Reshaping a nanobody against a Phnomibacter thioesterase

A methionine, with its long, flexible, sulfur-bearing side chain, juts from a helix of a Phnomibacter thioesterase, amid a largely nonpolar patch bordered by strands and polar loops. This patch is the site for the nanobody studied here. All structures are predicted, and every verdict on binding is computed from them rather than measured.

Target sequence: MPRIKIPQLSHYPFSVDIPVRISDLNYADHVGNDSFLSIMHDARMLYLMSRGYSEMNVEGFGLIMADAGVEYKAQLKYGDVVKVEVGLDDFSSVGFDVYYRLTVQRNGQHKIAALGKTGMVLFDFQAQKMTPISDELKARLIG

Starting nanobody: EVQLVESGGGVVQPGGSLRLSCVASRINVSGSNMAWYRQTPGNQRDWLATILSSGFAVYADSVKGRFTVSRDNAKNTVYLQMNSLRPEDTALYYCRDVDGDYWGQGTLVTVSS

The two are predicted to dock like this:
Amino acid sequence: MPRIKIPQLSHYPFSVDIPVRISDLNYADHVGNDSFLSIMHDARMLYLMSRGYSEMNVEGFGLIMADAGVEYKAQLKYGDVVKVEVGLDDFSSVGFDVYYRLTVQRNGQHKIAALGKTGMVLFDFQAQKMTPISDELKARLIG
Amino acid sequence: EVQLVESGGGVVQPGGSLRLSCVASRINVSGSNMAWYRQTPGNQRDWLATILSSGFAVYADSVKGRFTVSRDNAKNTVYLQMNSLRPEDTALYYCRDVDGDYWGQGTLVTVSS
């Protein structure tokens, strides 16, 4: 398999600052790789909240993660505040990708710590099937 | 069933302060992502602030620096401290359990001179 490469979007309509928690640290006092996914999850949830949604309720439907990828570029340390920029792209009939850019300020410089992507599918839990994303819902998600 | 009951709304002059409370039952706020929203007539609900299950608080730009979300786990209550209130803060304020998608009935805040 080729190495994971996560593109950067030209525009991220949402950002949030998430501090590194003591529980995110690994044995060497750096953020563990699994903790990047946790930080991304918090940012995605906050993005949906800003649209009045949640992962369990996007206009009566839910979102299921179909895949996830992370390109690690630098370590995060306790005391860092991670700026997570979130944008949506690659819409299909039933899904879309969420793109994440994680940066820190270190010694007066912006530094990308990771790039991430999660594939999301709109799902009707009552009918137990994928559900089409209307043009109207797409517009409300993108905002 | 889960219930969220907001209180603490009222009439206040511009520049004033209010503290809203959201008392939860049938869930523990300590393990939940809890959020505050507001709504004016004819508009969608606007997200204001979230206290994550970790205890970390995140704010919308419109209220950052003026509003503070907190929780008291022993009282199973989430608070919204609102300072430096402006007439545009007049709205019906809702508490939400995000993961379960439960909403309270709302508490009315009116900011007028």

Residues are numbered sequentially along each chain, not by an antibody scheme. The methionine is the target's Met49, which initially meets the nanobody's Trp47, Thr50 and Val98, while framework Tyr37 hydrogen-bonds to its backbone. The nanobody's CDR2 reaches toward the target's Val16, Pro19 and Leu46, and CDR3 toward the loop holding Tyr53 and Asn57. Each design mutates the running best and is compared with it.

Arg96Ala, in CDR3, makes the nanobody less likely to bind, by the model. The arginine hydrogen-bonds to the backbone of the target's Tyr53, which alanine's methyl group cannot do. The mutant has no reliable predicted placement, so whether the missing bond or the missing bulk matters is unclear.

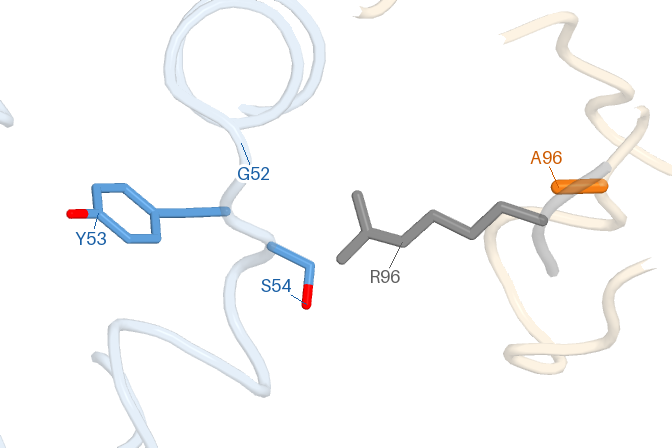
Arg96Ala beside the target's Gly52, Tyr53 and Ser54, with the old side chain gray, the new one orange and target residues blue. Throughout, dashed lines are the polar contacts of just the one model drawn; the discussion ignores those that don't recur across predictions.

Ser54Gly in CDR2 with Asp101Tyr in CDR3 lowers the modelled likelihood of binding. The serine only grazes the target's Arg21, whereas the aspartate rests against the target's Asn57 and hydrogen-bonds to it. Replacing that compact partner with a ring could be costly, but the complex is too uncertain to assign blame.

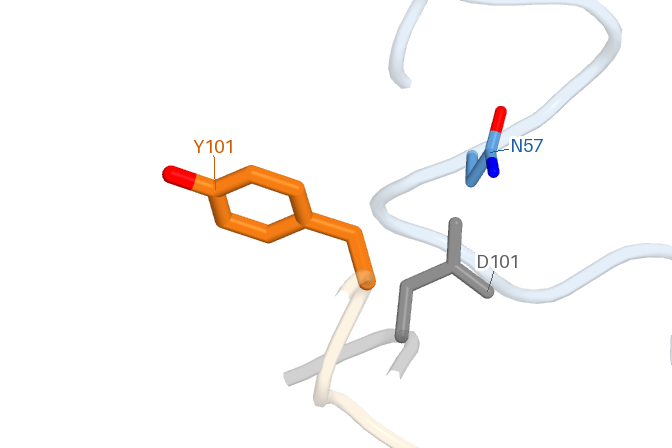
Asp101Tyr near the target's Asn57.

With Arg96Leu and Asp99Gly, both in CDR3, the model finds binding about as likely as before. Leucine gives up the bond to the target's Tyr53, and position 99 goes from brushing the target's Met45 to brushing Met56. Small shifts elsewhere, such as the nanobody's Val98 reaching Met45, may compensate. The arginine's bond is evidently dispensable in this combination, and the running best stays.

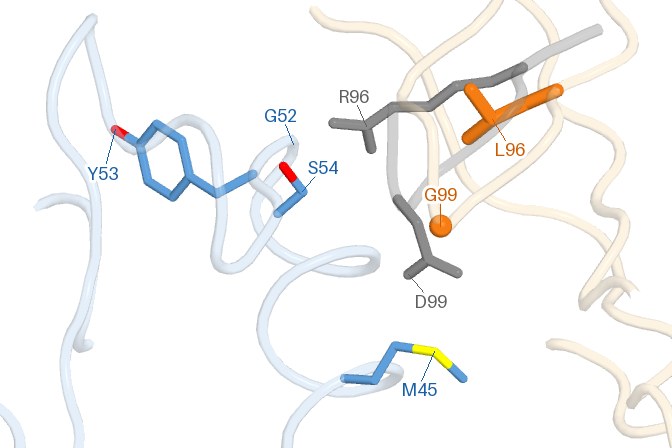
Arg96Leu and Asp99Gly with the target's Met45, Gly52, Tyr53 and Ser54.

Gly100Tyr, in CDR3, leaves the predicted chance of binding essentially unchanged. Neither glycine nor tyrosine holds a lasting contact with the target, so the ring seems to have nothing to bury itself against. The nanobody's Trp47 slips off the target's Met49 without evident cost.

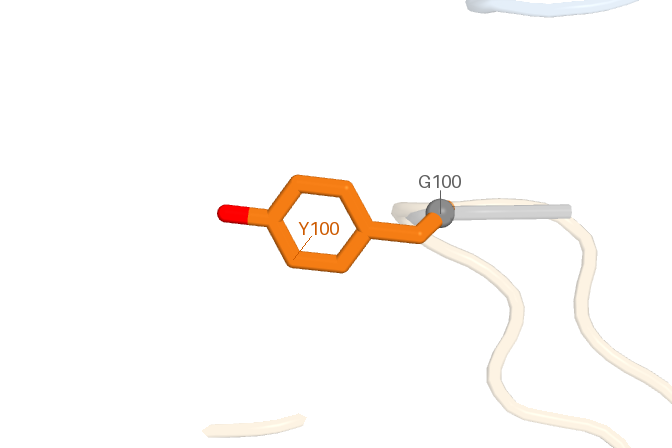
Gly100Tyr, with no target residue near enough to draw.

Asn33Ser in CDR1 and Asp99Leu in CDR3 give a design that is less likely to bind, by the model. The asparagine lies against the target's Met45, which the aspartate only skims. Serine may be too short to reach it, or leucine may disturb the loop, but with no dependable complex both remain guesses.

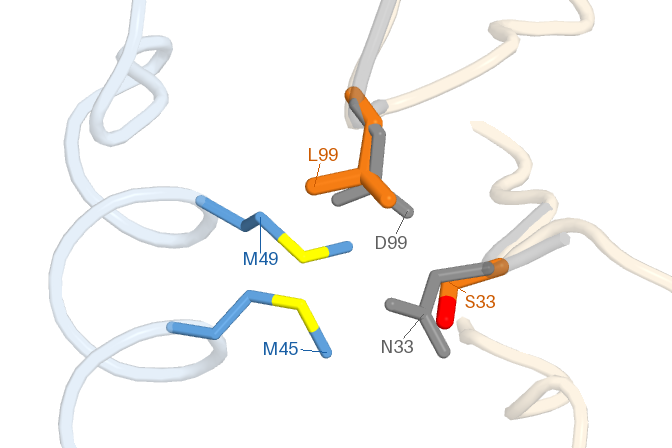
Asn33Ser and Asp99Leu with the target's Met45 and Met49.

Val58Ala, in CDR2, makes binding far more likely, by the model. Valine touches the target's Val16 and Leu46, while alanine keeps only Leu46. Elsewhere, the nanobody's Asn33 moves from Met45 to Met49, and its Arg96 gains a hydrogen bond to the backbone of the target's Gly52. The branched valine may have been propping the surfaces apart, so that trimming it lets the whole nanobody settle. This design becomes the running best.

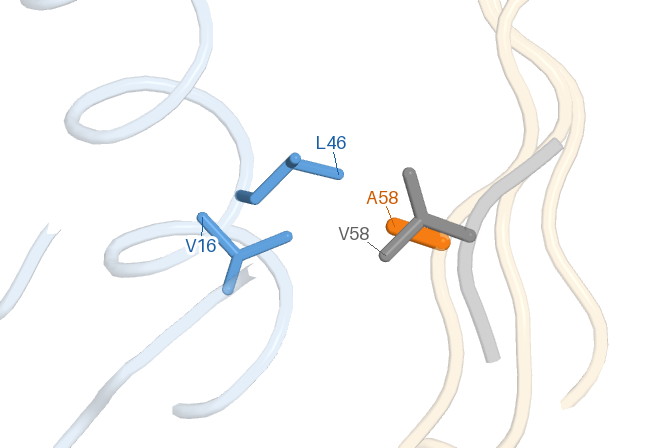
Val58Ala with the target's Val16 and Leu46.

Combining Ala58Tyr, Arg96Lys and Asp99Ser leaves the nanobody far less likely to bind, by the model. Tyrosine puts a large ring where alanine meets the target's Leu46. Lysine keeps its charge but lacks the broad guanidinium group that bonds to the target's Gly52 and Tyr53, and serine replaces a marginal contact. Crowding at 58 would fit the previous result, though the mutations are not separated and the model cannot place the complex.

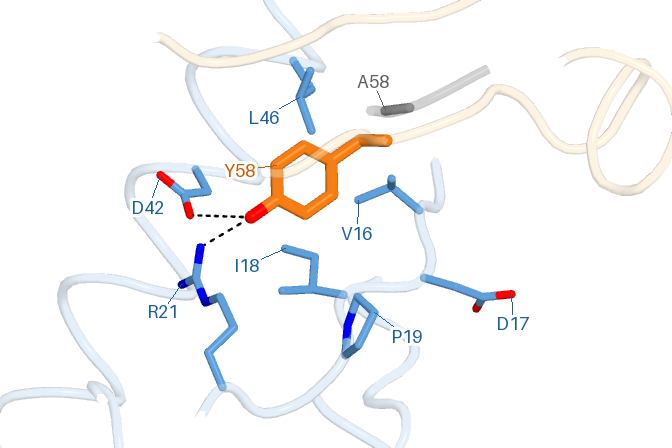
Ala58Tyr amid target residues including Val16, Ile18, Pro19 and Leu46.

Val98Thr, in CDR3, reduces the predicted likelihood of binding. Threonine keeps valine's contacts with the target's Met49 and Ser54, and its backbone even adds a hydrogen bond to that serine. The side chains are nearly the same shape, so the likely cost is a hydroxyl in place of a methyl beside nonpolar Met49. An added hydrogen bond need not mean a better design.

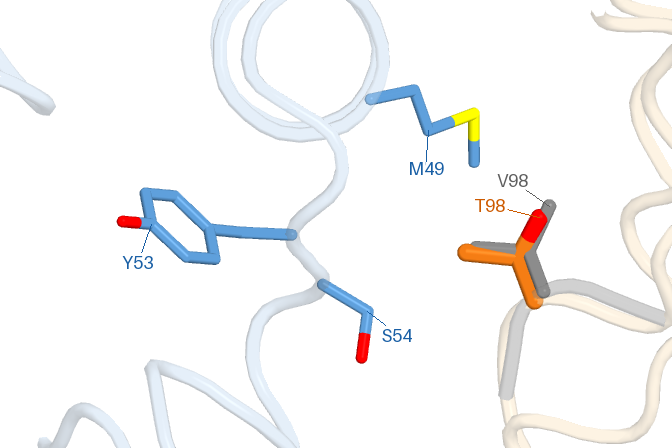
Val98Thr with the target's Met49, Tyr53 and Ser54.

Gly100Tyr, now on the Ala58 background, makes binding neither more nor less likely, by the model. The ring again finds no steady partner, and the nanobody's Asn33 loses touch with the target's Met49. The running best keeps its glycine.

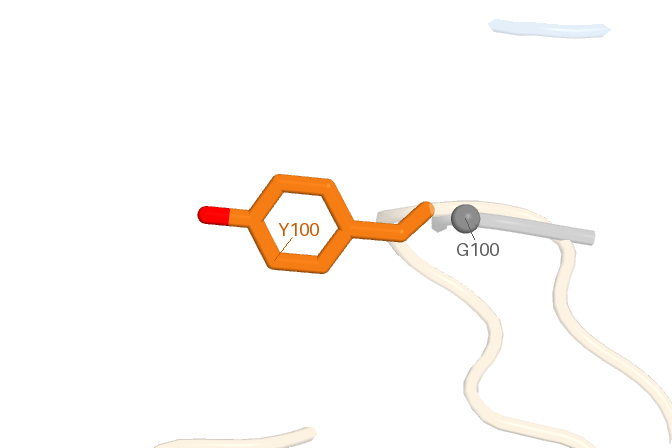
Gly100Tyr on the Ala58 background, with no target residue in drawing range.

Ser53Ile and Phe56Arg in CDR2, together with Val98Pro, leave the modelled odds of binding about level. Position 53 stays out of contact. Phenylalanine covers the target's Val16, Ile18 and Pro19, whereas arginine keeps Ile18 and forms salt bridges with Asp24 and Asp42, though close to the target's like-charged Arg21. Proline preserves the Met49 contact and adds a backbone hydrogen bond to the target's Asn57. The nanobody's Ser54 also bonds to Arg21 and Asp42. These gains may be offset by repulsion or loop strain, and the design is not kept.

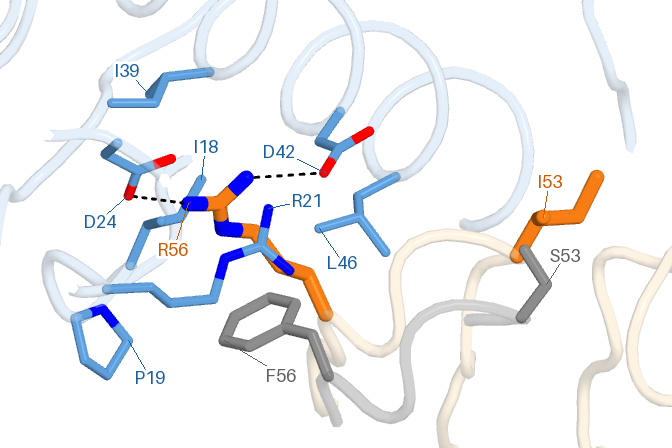
Phe56Arg and Ser53Ile near target residues including Ile18, Arg21, Asp24 and Asp42.

Asn33Ser paired with Leu52Val, in CDR2, is less likely to bind, by the model. Asparagine sits against the target's Met49, but serine only skims it and Met45. Leucine spans the target's Asp42 and Met45, while valine reaches just Met45. Both mutations shorten side chains facing the helix, which probably loosens the fit even though the nanobody's Phe56 picks up Asp42.

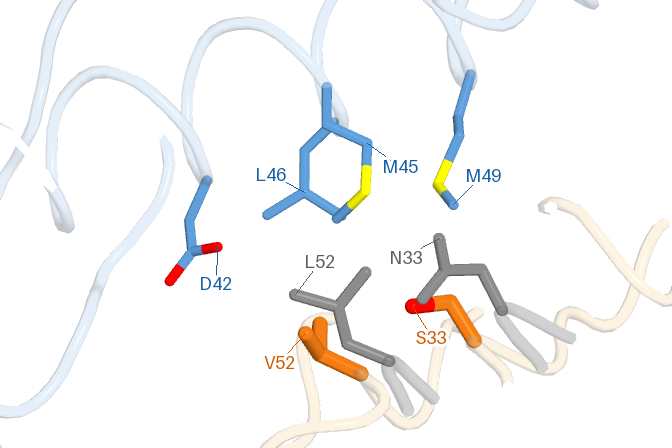
Leu52Val and Asn33Ser with the target's Asp42, Met45, Leu46 and Met49.

The model rates Thr50Met, in CDR2, far less likely to bind. Threonine nestles against the target's Leu46 and Met49, and methionine extends to Met45 as well, but the nanobody's Trp47 loses the target's Ser50. A longer side chain in the middle of the interface probably acts as a wedge, touching more while spoiling the surrounding fit.

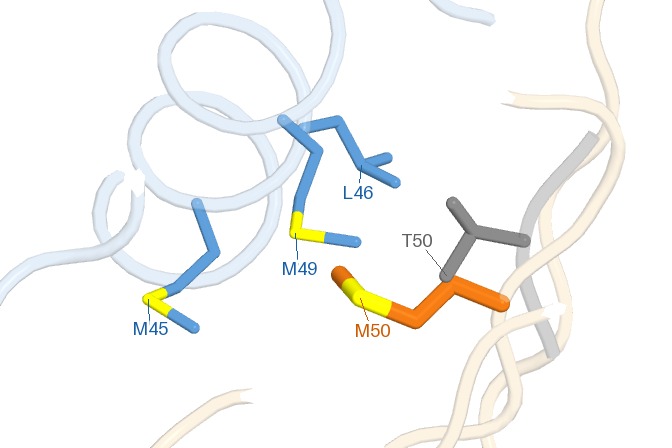
Thr50Met with the target's Met45, Leu46 and Met49.

Phe56Val makes little difference to the predicted likelihood of binding. Valine abandons the ring's contacts with the target's Val16, Ile18 and Pro19 and leans on Arg21 instead. The aromatic contact therefore seems replaceable, although the running best does not change.

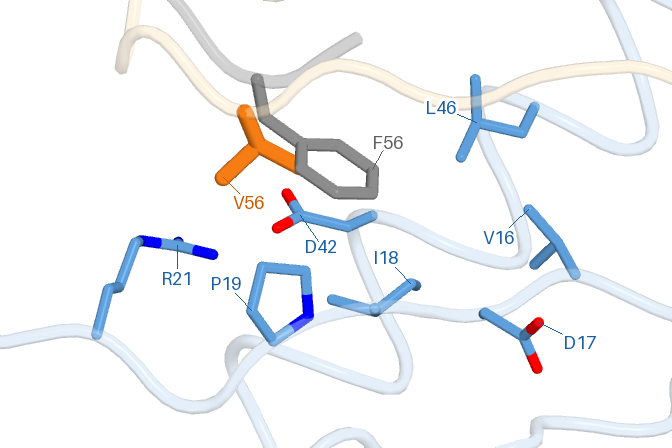
Phe56Val with target residues including Val16, Ile18, Pro19 and Arg21.

Ser54Asn, Phe56Arg and Ala57Thr, all in CDR2, make the nanobody more likely to bind, by the model. Where serine had no steady contact, asparagine hydrogen-bonds to the target's Asp42 and, through its backbone, to Arg21. Arginine again trades part of the nonpolar patch for salt bridges to Asp24 and Asp42, while threonine just grazes the target's Asp17. This polar network suits the charged edge of the site, but a similar one appeared earlier without benefit, so no single mutation earns the credit. All three enter the running best.

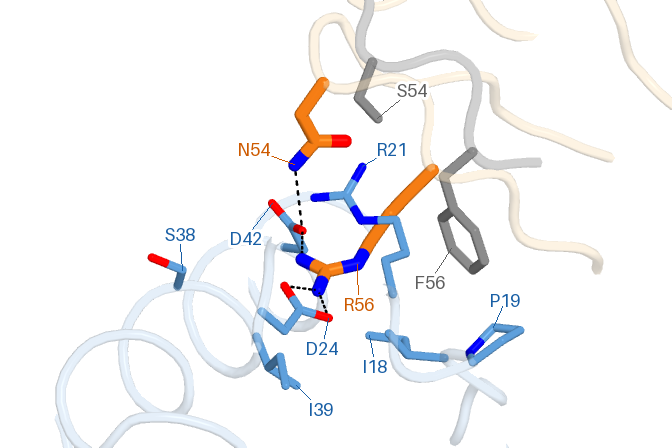
Phe56Arg and Ser54Asn near target residues including Ile18, Arg21, Asp24 and Asp42.

After Asp99Glu, binding is about equally likely in the model. Aspartate lightly touches the target's Ser54 and Met56, and the longer glutamate merely adds a glancing contact with Glu55. The charge is the same and no firm interaction forms. Aspartate stays.

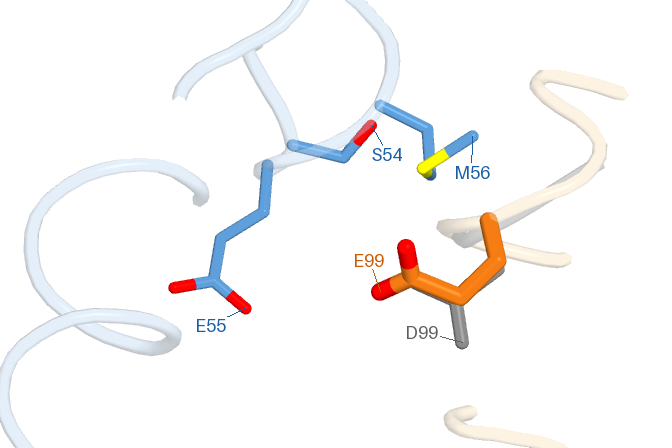
Asp99Glu with the target's Ser54, Glu55 and Met56.

Val98Tyr with Asp101Ser sharply lowers the modelled likelihood of binding. Tyrosine keeps valine's contacts with the target's Met49 and Ser54, reaches Met45, and adds hydrogen bonds involving Ser54 and Glu55. However, serine loses the aspartate's bond to the target's Asn57, and the nanobody's Arg96 lets go of Tyr53. The ring may displace CDR3, the serine may weaken its anchoring, or both.

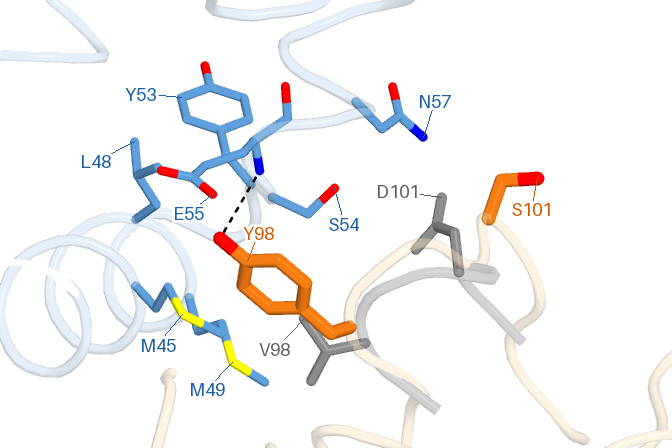
Val98Tyr and Asp101Ser with target residues including Met45, Met49, Ser54, Glu55 and Asn57.

Gly55Leu in CDR2 plus Gly100Tyr yields a design more likely to bind, by the model. Leucine, like glycine, only brushes the target's Arg21, but the tyrosine now lies against the target's Met56, a good partner for an aromatic ring. The nanobody's Asn33 gains Met45 and Met49 and its Leu52 gains Leu46, while framework Tyr37 and Trp47 release Met49. Since the tyrosine alone was neutral on earlier backgrounds, the benefit may depend on the leucine or the remodelled CDR2. Both mutations join the running best.

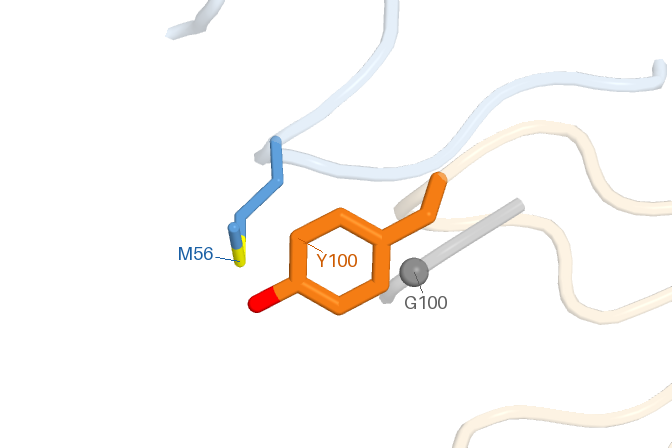
Gly100Tyr with the target's Met56.

With Leu52Phe, Val98Lys and Asp99Ser, the nanobody is far less likely to bind, by the model. Before mutation, Leu52 fits against the target's Met45, Leu46 and Met49, Val98 meets Met49 and Tyr53, and Asp99 hydrogen-bonds to the target's Ser54. A bulkier ring, a charge beside Met49 and a lost carboxylate could each do harm, and no trustworthy complex emerges to distinguish them.

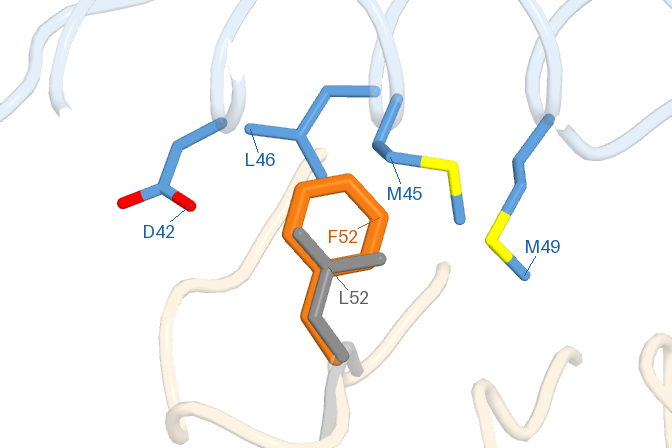
Leu52Phe laid onto the earlier design's pose, with the target's Asp42, Met45, Leu46 and Met49.

The best design overall carries Ser54Asn, Gly55Leu, Phe56Arg, Ala57Thr, Val58Ala and Gly100Tyr. By the model, it is far more likely to bind than the starting nanobody, and its interface is predicted with confidence.

Final nanobody: EVQLVESGGGVVQPGGSLRLSCVASRINVSGSNMAWYRQTPGNQRDWLATILSNLRTAYADSVKGRFTVSRDNAKNTVYLQMNSLRPEDTALYYCRDVDYDYWGQGTLVTVSS

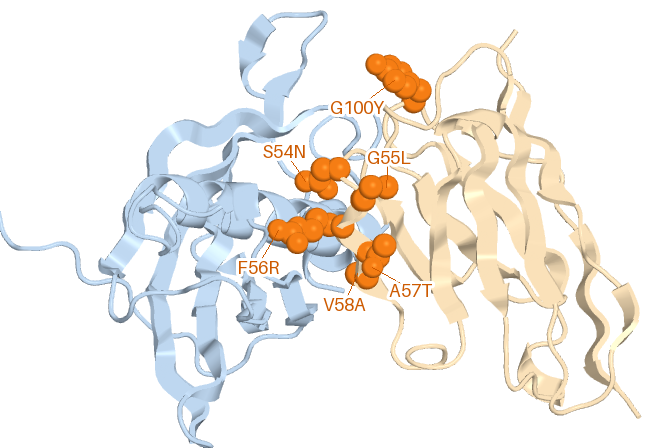
The whole final complex, with the target pale blue, the nanobody pale orange and side chains that differ from the start as orange spheres.

The predictions favor a close, uncrowded fit over the target's Met45, Leu46 and Met49. On the nanobody, that means alanine at 58, compact threonine at 50 and a small nonpolar residue such as valine at 98, with Asn33 and Leu52 completing the cover. At the edges, the favored combination has Asn54 and Arg56 facing the target's Asp24, Asp42 and Arg21, while Arg96, Asp99 and Tyr100 engage its loop from Gly52 to Met56.

The predictions most clearly disfavor extra bulk at nanobody positions 50 and 58 and a polar side chain at 98. Shortening 33 and 52 together or replacing Asp101 also looks risky, though that evidence comes from combined mutations. On this target, the model appears to reward side chains that let the surfaces settle together more than those that simply add contacts.